Interviewer: The target is 3-hydroxyacyl-ACP dehydratase from Gammaproteobacteria.

Target sequence: MMKRKPTILAQEVNENRAVLTLHVEADIADFQGHFTDYPLLPGVTQIEWAVHFARACLSLTGDFAGMDALKFQQPILPDSQVTLTLTWSPEKDSLHFCYTSQVDTPEGDDESAQMHTHASGRIKLVVAQ

Starting minibinder: GRLRSVDVRFDADDEAFQPRDEASVVEATRRFAEQFFGSEVEVSPVPPRRPGAIAAANARLLGTGRTIRFYFYPEGDRVRVRYEID

Predicted structure:
Amino acid sequence: MMKRKPTILAQEVNENRAVLTLHVEADIADFQGHFTDYPLLPGVTQIEWAVHFARACLSLTGDFAGMDALKFQQPILPDSQVTLTLTWSPEKDSLHFCYTSQVDTPEGDDESAQMHTHASGRIKLVVAQ
Amino acid sequence: GRLRSVDVRFDADDEAFQPRDEASVVEATRRFAEQFFGSEVEVSPVPPRRPGAIAAANARLLGTGRTIRFYFYPEGDRVRVRYEID
């Protein structure tokens, strides 16, 4: 049995927005065979998860029809916790996704949150309306 | 499954994905494929053989041996990069 999805630790869902806190376990199969000494989550897996959760949380039914504004900035590593933010724009048939995580605070800091962006982009889902 | 064939659009100022010459096509293909598929690749430029495409390349994923075809299309001041998985 192969694990292919992260564990949802928390979620907040509004009309066109979902914010999911995910634990990305090291035994997720998509880490296998990718860069010999540096396992990272493939971008295609990040896209598949974004679409999967958008359909589940925002009840979207459109077919995948392309992407733009795609950026992969910092790798998502095994045993990490990330926040996936999904925003649907129905007038554009467009799903914006962004994966972020909190950075460990330098000593003595009482901070505004510092966040790393792992990936972001826009996915076109063509909805029959 | 549904990601077997995908269009991704890059703005003209995204220099890493501009198909200016054969070397830039190879580098754009490698950069995209390594990030998106999480695998080292061997990239071979090929004739585009598609109406409207100005460049093409094959990326062979070293982990699985799978070959992914890439096509580059101009779209005004953007480039549409299409990949297809056999």

All structures and binding outcomes here are computed predictions, not laboratory measurements.

The first mutant is D7Y. What does the binder's Asp7 touch, and how does the replacement fare?

Designer: Asp7, in the first strand, forms a backbone hydrogen bond with the target's Met67. D7Y is computed to be strongly unfavorable, with no reliable placement on the target. Tyrosine has the same backbone groups, so that bond alone doesn't explain the result.

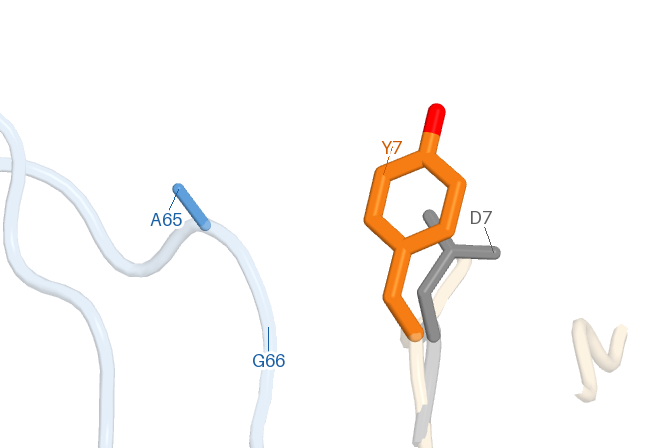
D7Y overlaid on the parent's pose near target Ala65 and Gly66, with the old side chain gray, the new one orange and target residues blue. Only one of the repeated predictions is pictured each time, with dashes for its possible hydrogen bonds; the text goes by what most predictions agree on, which may be fewer bonds.

Interviewer: What about F36R, in the binder's first helix?

Designer: Phe36 bonds through its backbone to the target's Gly43 and Val44, and rests against both, along with Ile47, Met67, Leu70 and Phe72. Arginine is computed to be very unfavorable. No convincing complex forms, probably because this greasy pocket cannot compensate a buried charge.

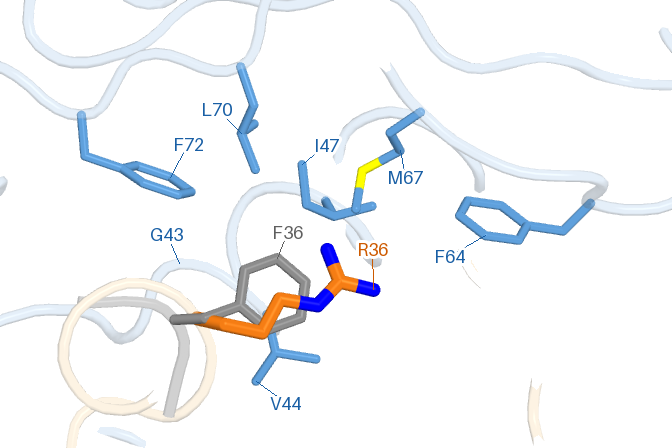
F36R overlaid on the parent's pose among target Val44, Ile47, Met67, Leu70 and Phe72.

Interviewer: And G1S, where the binder's glycine has no lasting target contact?

Designer: That is computed to be favorable, and it becomes the parent. Ser1 grazes the target's Glu48, and the binder's Arg2 gains a hydrogen bond from its backbone to that glutamate. Serine, being less flexible, may steady the chain end.

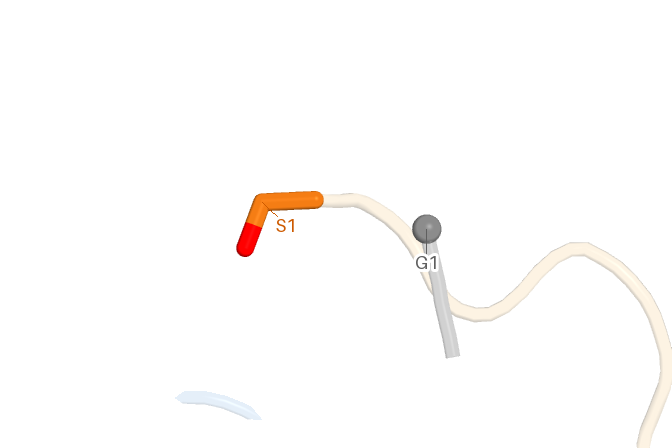
G1S, with no target residue near enough to draw.

Interviewer: How does R2M+E34R do?

Designer: The binder's Arg2 has that bond to Glu48, and its Glu34 leans on the target's Phe35. The pair is computed to be highly unfavorable. Met2 lies against the target's Glu48 and Val51 without the hydrogen bond, while Arg34 finds no regular partner. Either loss could matter.

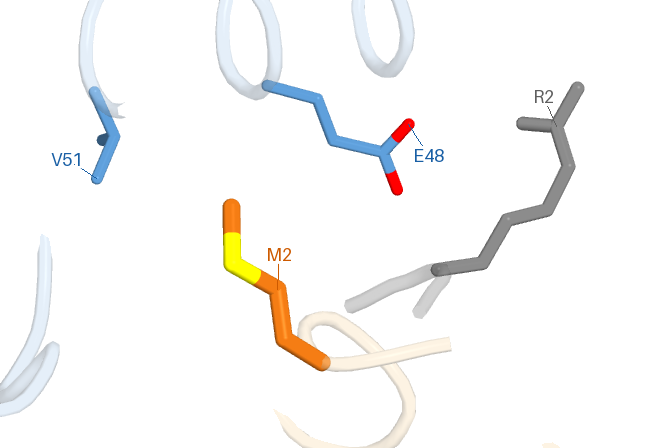
R2M near target Glu48 and Val51, with the old binder overlaid on the new pose.

Interviewer: Suppose only the binder's Glu34, beside target Phe35, changes, as E34A?

Designer: This too is computed to be strongly unfavorable. Ala34 hardly reaches the ring, and the binder's Arg2 loses its bond to target Glu48, although its Arg9 gains contact with target Asp68. With both alanine and arginine losing the ring contact, glutamate's particular shape or charge may matter here.

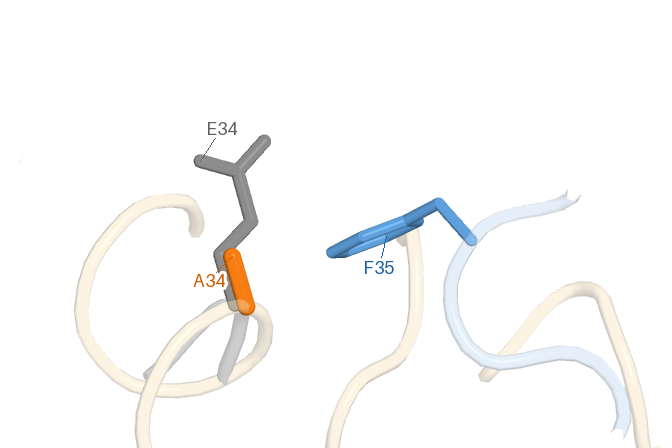
E34A beside target Phe35.

Interviewer: What happens with Y83N?

Designer: Tyr83, in the binder's fifth strand, only brushes the target's Val44. Yet asparagine is computed to be very unfavorable, leaving the binding mode uncertain. So faint a contact hardly accounts for that; perhaps the ring supports the binder's own fold.

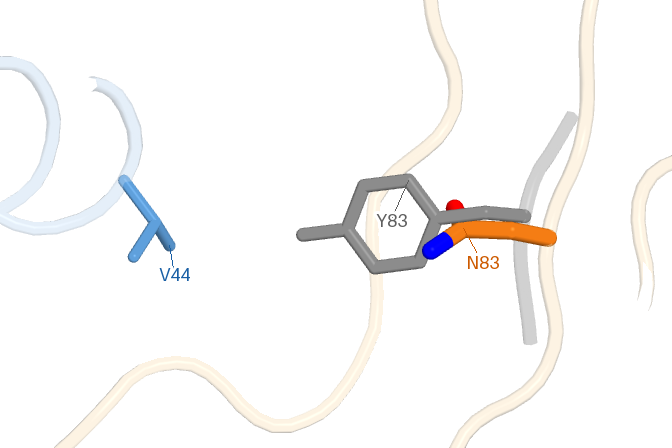
Y83N overlaid on the parent's pose near target Val44.

Interviewer: Take R2E+D7E+Q35G+F36Y. What do those binder residues hold?

Designer: Arg2 bonds to the target's Glu48 and Asp7 to its Met67. Gln35 has a backbone bond to target Gly43 and lies against Phe72, while Phe36 fills the hydrophobic pocket. The set is computed to be heavily unfavorable, with no dependable pose. Glycine could loosen the helix, or tyrosine bury a hydroxyl, but neither is tested alone.

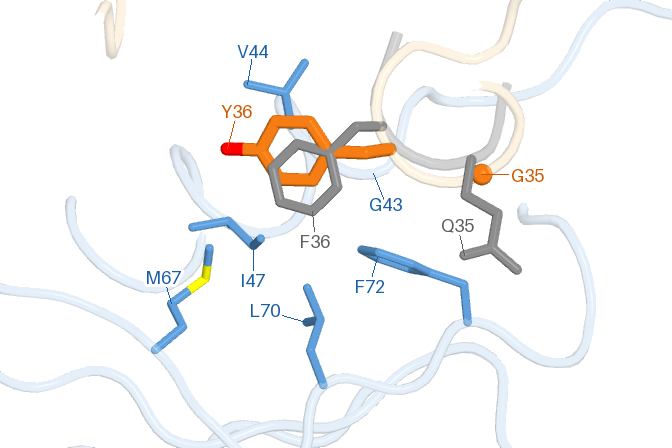
F36Y and Q35G near target Gly43, Val44, Ile47, Met67, Leu70 and Phe72.

Interviewer: And E40M, in the loop after that helix?

Designer: The binder's Glu40 sits against the target's Phe35. Methionine is computed to be unfavorable. It keeps that contact, but elsewhere the binder's Arg2 loses its bond to target Glu48, and its Val8 leaves target Met67. Extra hydrophobicity alone seems insufficient here.

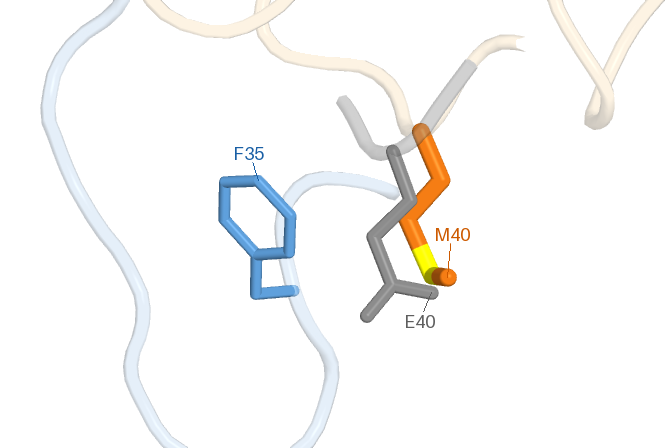
E40M beside target Phe35.

Interviewer: What comes of S1G+R9T+Q35R+P48A?

Designer: The binder's Ser1 skims target Glu48, Arg9 pairs its backbone with target Met67, Gln35 meets target Gly43 and Phe72, and Pro48 has no persistent partner. Together the replacements are computed to be sharply unfavorable. Thr9 and Arg35 preserve the old contacts, and Gly1 and Ala48 make none. Undoing the serine may contribute, but the contacts leave so large a drop unexplained.

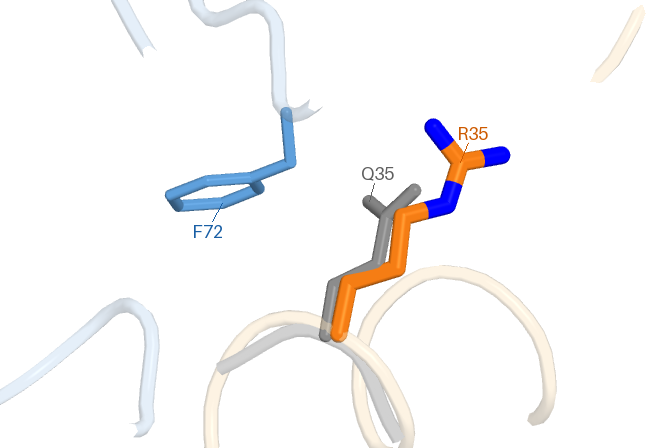
Q35R beside target Phe72.

Interviewer: How about R9T+F10V+F37H+G38I?

Designer: Besides Arg9's backbone bond, these binder residues make only light contacts: Phe10 with the target's Leu70, Phe37 with its His34, Pro42 and Val44, and Gly38 with its His34, Phe35 and Pro42. The mutant is computed to be very unfavorable and has no trustworthy pose. Removing both phenylalanines might weaken the fold, and isoleucine might crowd the turn.

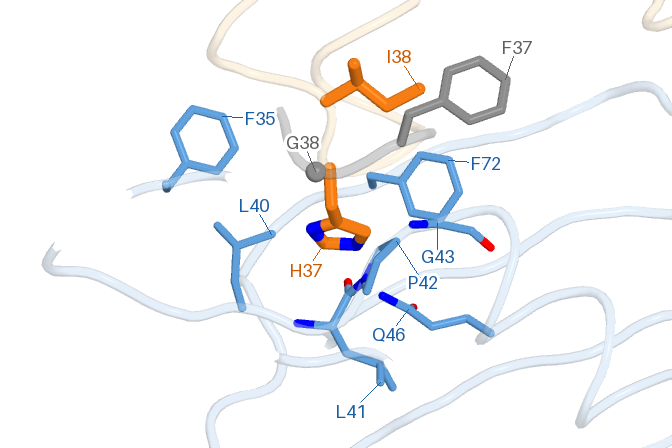
F37H and G38I overlaid on the parent's pose near target Phe35, Leu40, Pro42 and Gly43.

Interviewer: And D14A+Q35H+F36L+G63N?

Designer: The binder's Asp14 forms a salt bridge with target Lys71, its Gln35 and Phe36 grip the region around target Gly43 and Phe72, and its Gly63 just reaches target Gly33. This combination is computed to be strongly unfavorable, and no clear docking emerges. Losing the charge or underfilling the pocket are both plausible causes.

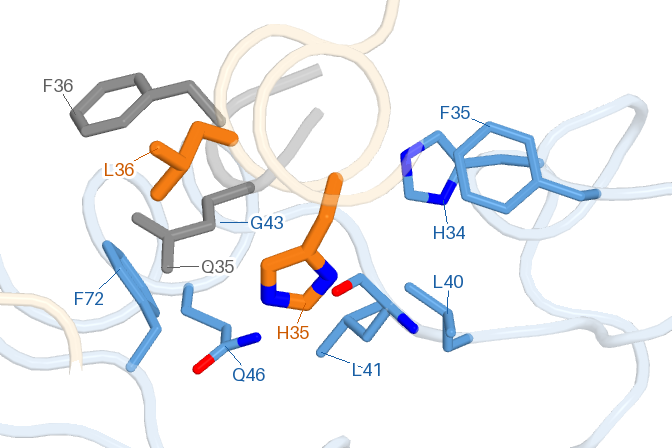
F36L and Q35H near target His34, Phe35, Gly43 and Phe72.

Interviewer: What does D14E do, given the binder's Asp14 pairs with target Lys71?

Designer: It is computed to be unfavorable. Glu14 still makes the salt bridge, so the contacts offer no explanation. The longer side chain may suit this loop less well.

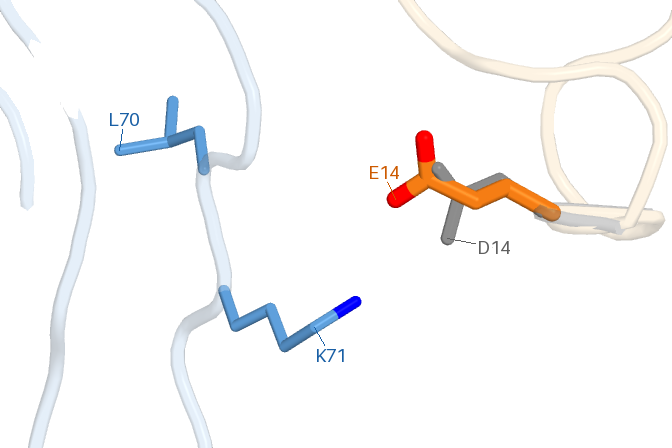
D14E near target Leu70 and Lys71.

Interviewer: Now consider R9F+F10Y, in the binder's first strand.

Designer: Arg9 bonds through its backbone to the target's Met67, and Phe10 lightly touches its Leu70. The pair is computed to be favorable and joins Ser1 in the parent. Phe9 and Tyr10 keep those same contacts, which therefore don't explain the gain. Aromatic residues suit strands and may firm up this edge, though neither can be credited alone.

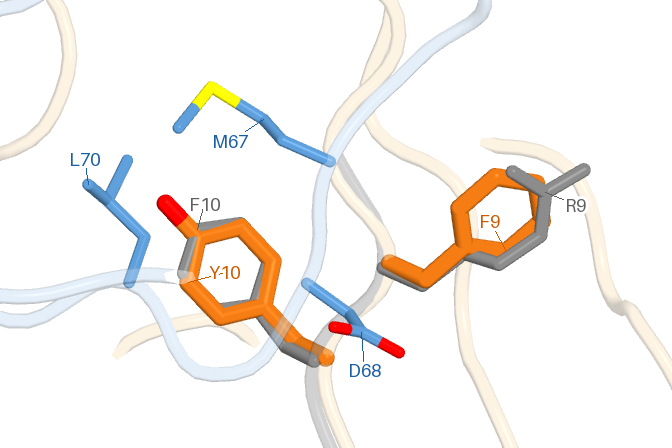
R9F and F10Y near target Met67, Asp68 and Leu70.

Interviewer: What about V6A+E40P+G63S+D86Q?

Designer: The binder's Val6 contacts target Phe64 and Met67, and its Glu40 contacts target Phe35; Gly63 and Asp86 hold nothing steadily. The prediction for this set is favorable, so all are carried forward. Ala6 keeps Phe64, Pro40 keeps Phe35, Ser63 settles against target Gly33, and Gln86 stays free.

The binder's Gln35 also gains a hydrogen bond to the backbone of target Phe72. Its Phe36 picks up target Gly43 and Met67 while giving up Leu70, and its Val8 leaves Met67. Proline may stiffen the loop and alanine may let the helix seat differently, but their effects can't be separated.

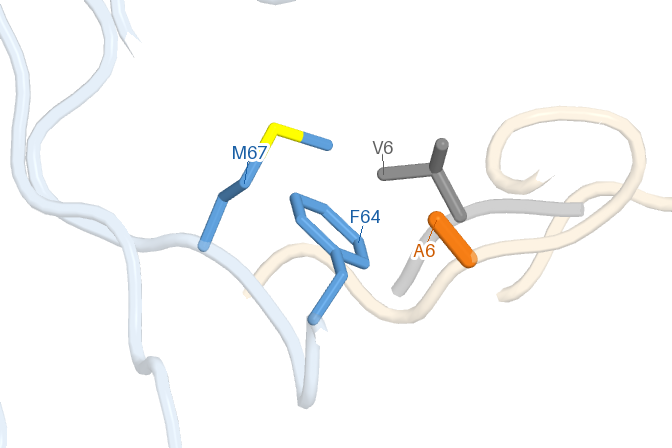
V6A near target Phe64 and Met67.

Interviewer: How does L3F+P40I+S63K+R78T compare with that parent?

Designer: The binder's Leu3 nestles among target Val44, Ile47, Glu48 and Phe64. Its Pro40 and Ser63 meet target Phe35 and Gly33, and its Arg78 brushes target Asp68. The mutant is computed to be highly unfavorable, without a credible pose. Larger side chains may overcrowd these sites, though the culprit is unknown.

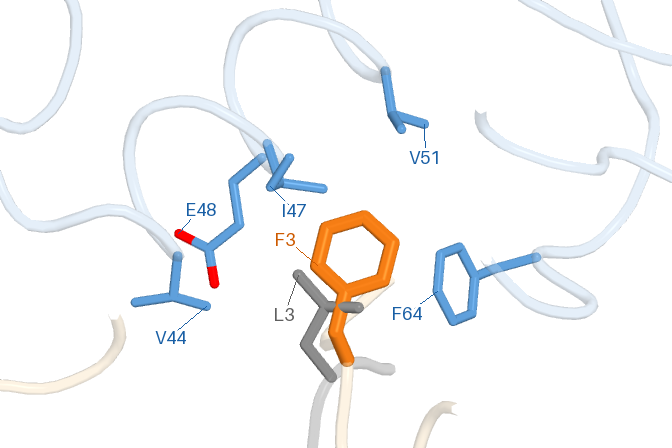
L3F among target Val44, Ile47, Glu48, Val51 and Phe64.

Interviewer: And D7R+F9H+F37V+P40F?

Designer: The binder's Asp7 and Phe9 both make backbone bonds to target Met67, its Phe37 skims target Pro42 and Val44, and its Pro40 rests on target Phe35. These replacements are computed to be very unfavorable, and the complex becomes ill-defined. The charge reversal might disturb the strand edge, or valine the helix.

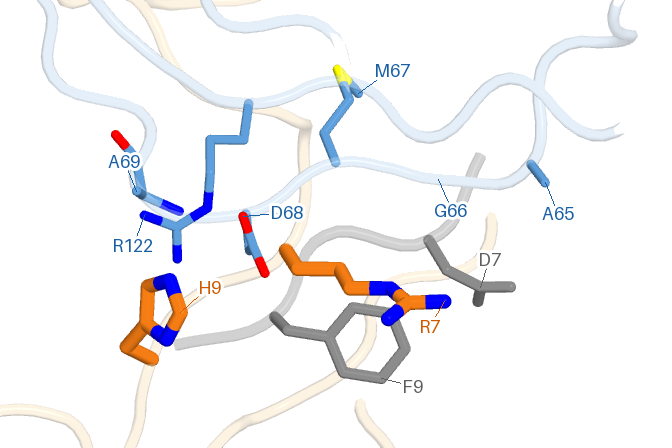
F9H and D7R overlaid on the parent's pose near target Ala65 through Ala69 and Arg122.

Interviewer: What happens with R2Q+L3Y+D7L+F9I?

Designer: In this parent, the binder's Arg2 lies near the like-charged target Arg55, Leu3 occupies its hydrophobic patch, and Asp7 and Phe9 bond to target Met67. The set is computed to be strongly unfavorable. Gln2 has no steady partner, and Tyr3 meets target Val44, Ile47, Phe64 and Met67. Leu7 only grazes target Met67 and Asp68, while Ile9 lies against Ala69. Both backbone bonds are gone, suggesting that a displaced strand outweighs any relief of charge repulsion.

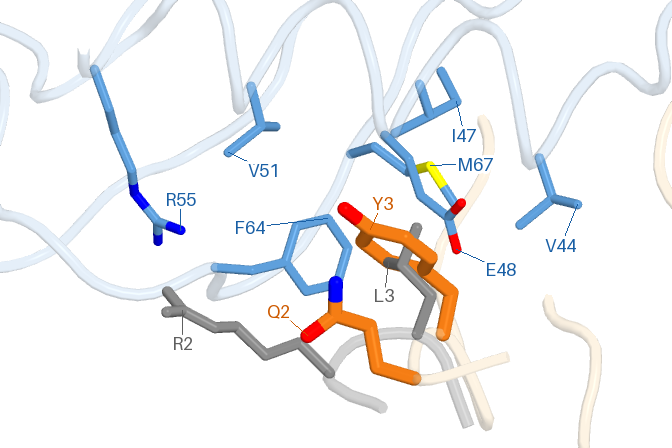
L3Y and R2Q near target Val44, Ile47, Glu48, Arg55, Phe64 and Met67.

Interviewer: Which design is best overall?

Designer: The one carrying G1S+V6A+R9F+F10Y+E40P+G63S+D86Q. It is computed to be far more favorable than the start, with a confidently predicted interface.

Final sequence: SRLRSADVFYDADDEAFQPRDEASVVEATRRFAEQFFGSPVEVSPVPPRRPGAIAAANARLLSTGRTIRFYFYPEGDRVRVRYEIQ

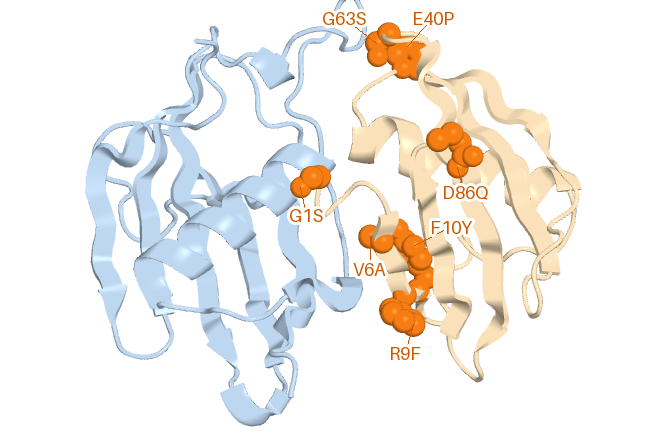
The final complex, with the target pale blue, the binder pale orange and side chains that differ from the start as orange spheres.

Interviewer: So what does this target want from a binder?

Designer: The predictions favor a strand paired with target Met67 through the backbones of binder positions 7 and 9, best with aspartate at 7 and aromatics at 9 and 10. They favor hydrophobic binder residues alongside it: Leu3 against target Val44, Ile47 and Phe64, Ala6 on Phe64, and Val8 on Leu70. At the binder's helix end, Gln35 bonds to target Gly43 and Phe72, and Phe36 fills the neighboring pocket. Serine at binder positions 1 and 63 and proline at 40 accompany the gains, though only Ser1 is tested alone.

The predictions argue against a positive charge at binder position 36, tyrosine at 7, methionine at 40, lengthening Asp14, and trimming Glu34 or Tyr83. Even residues with little target contact can be costly to replace in these models.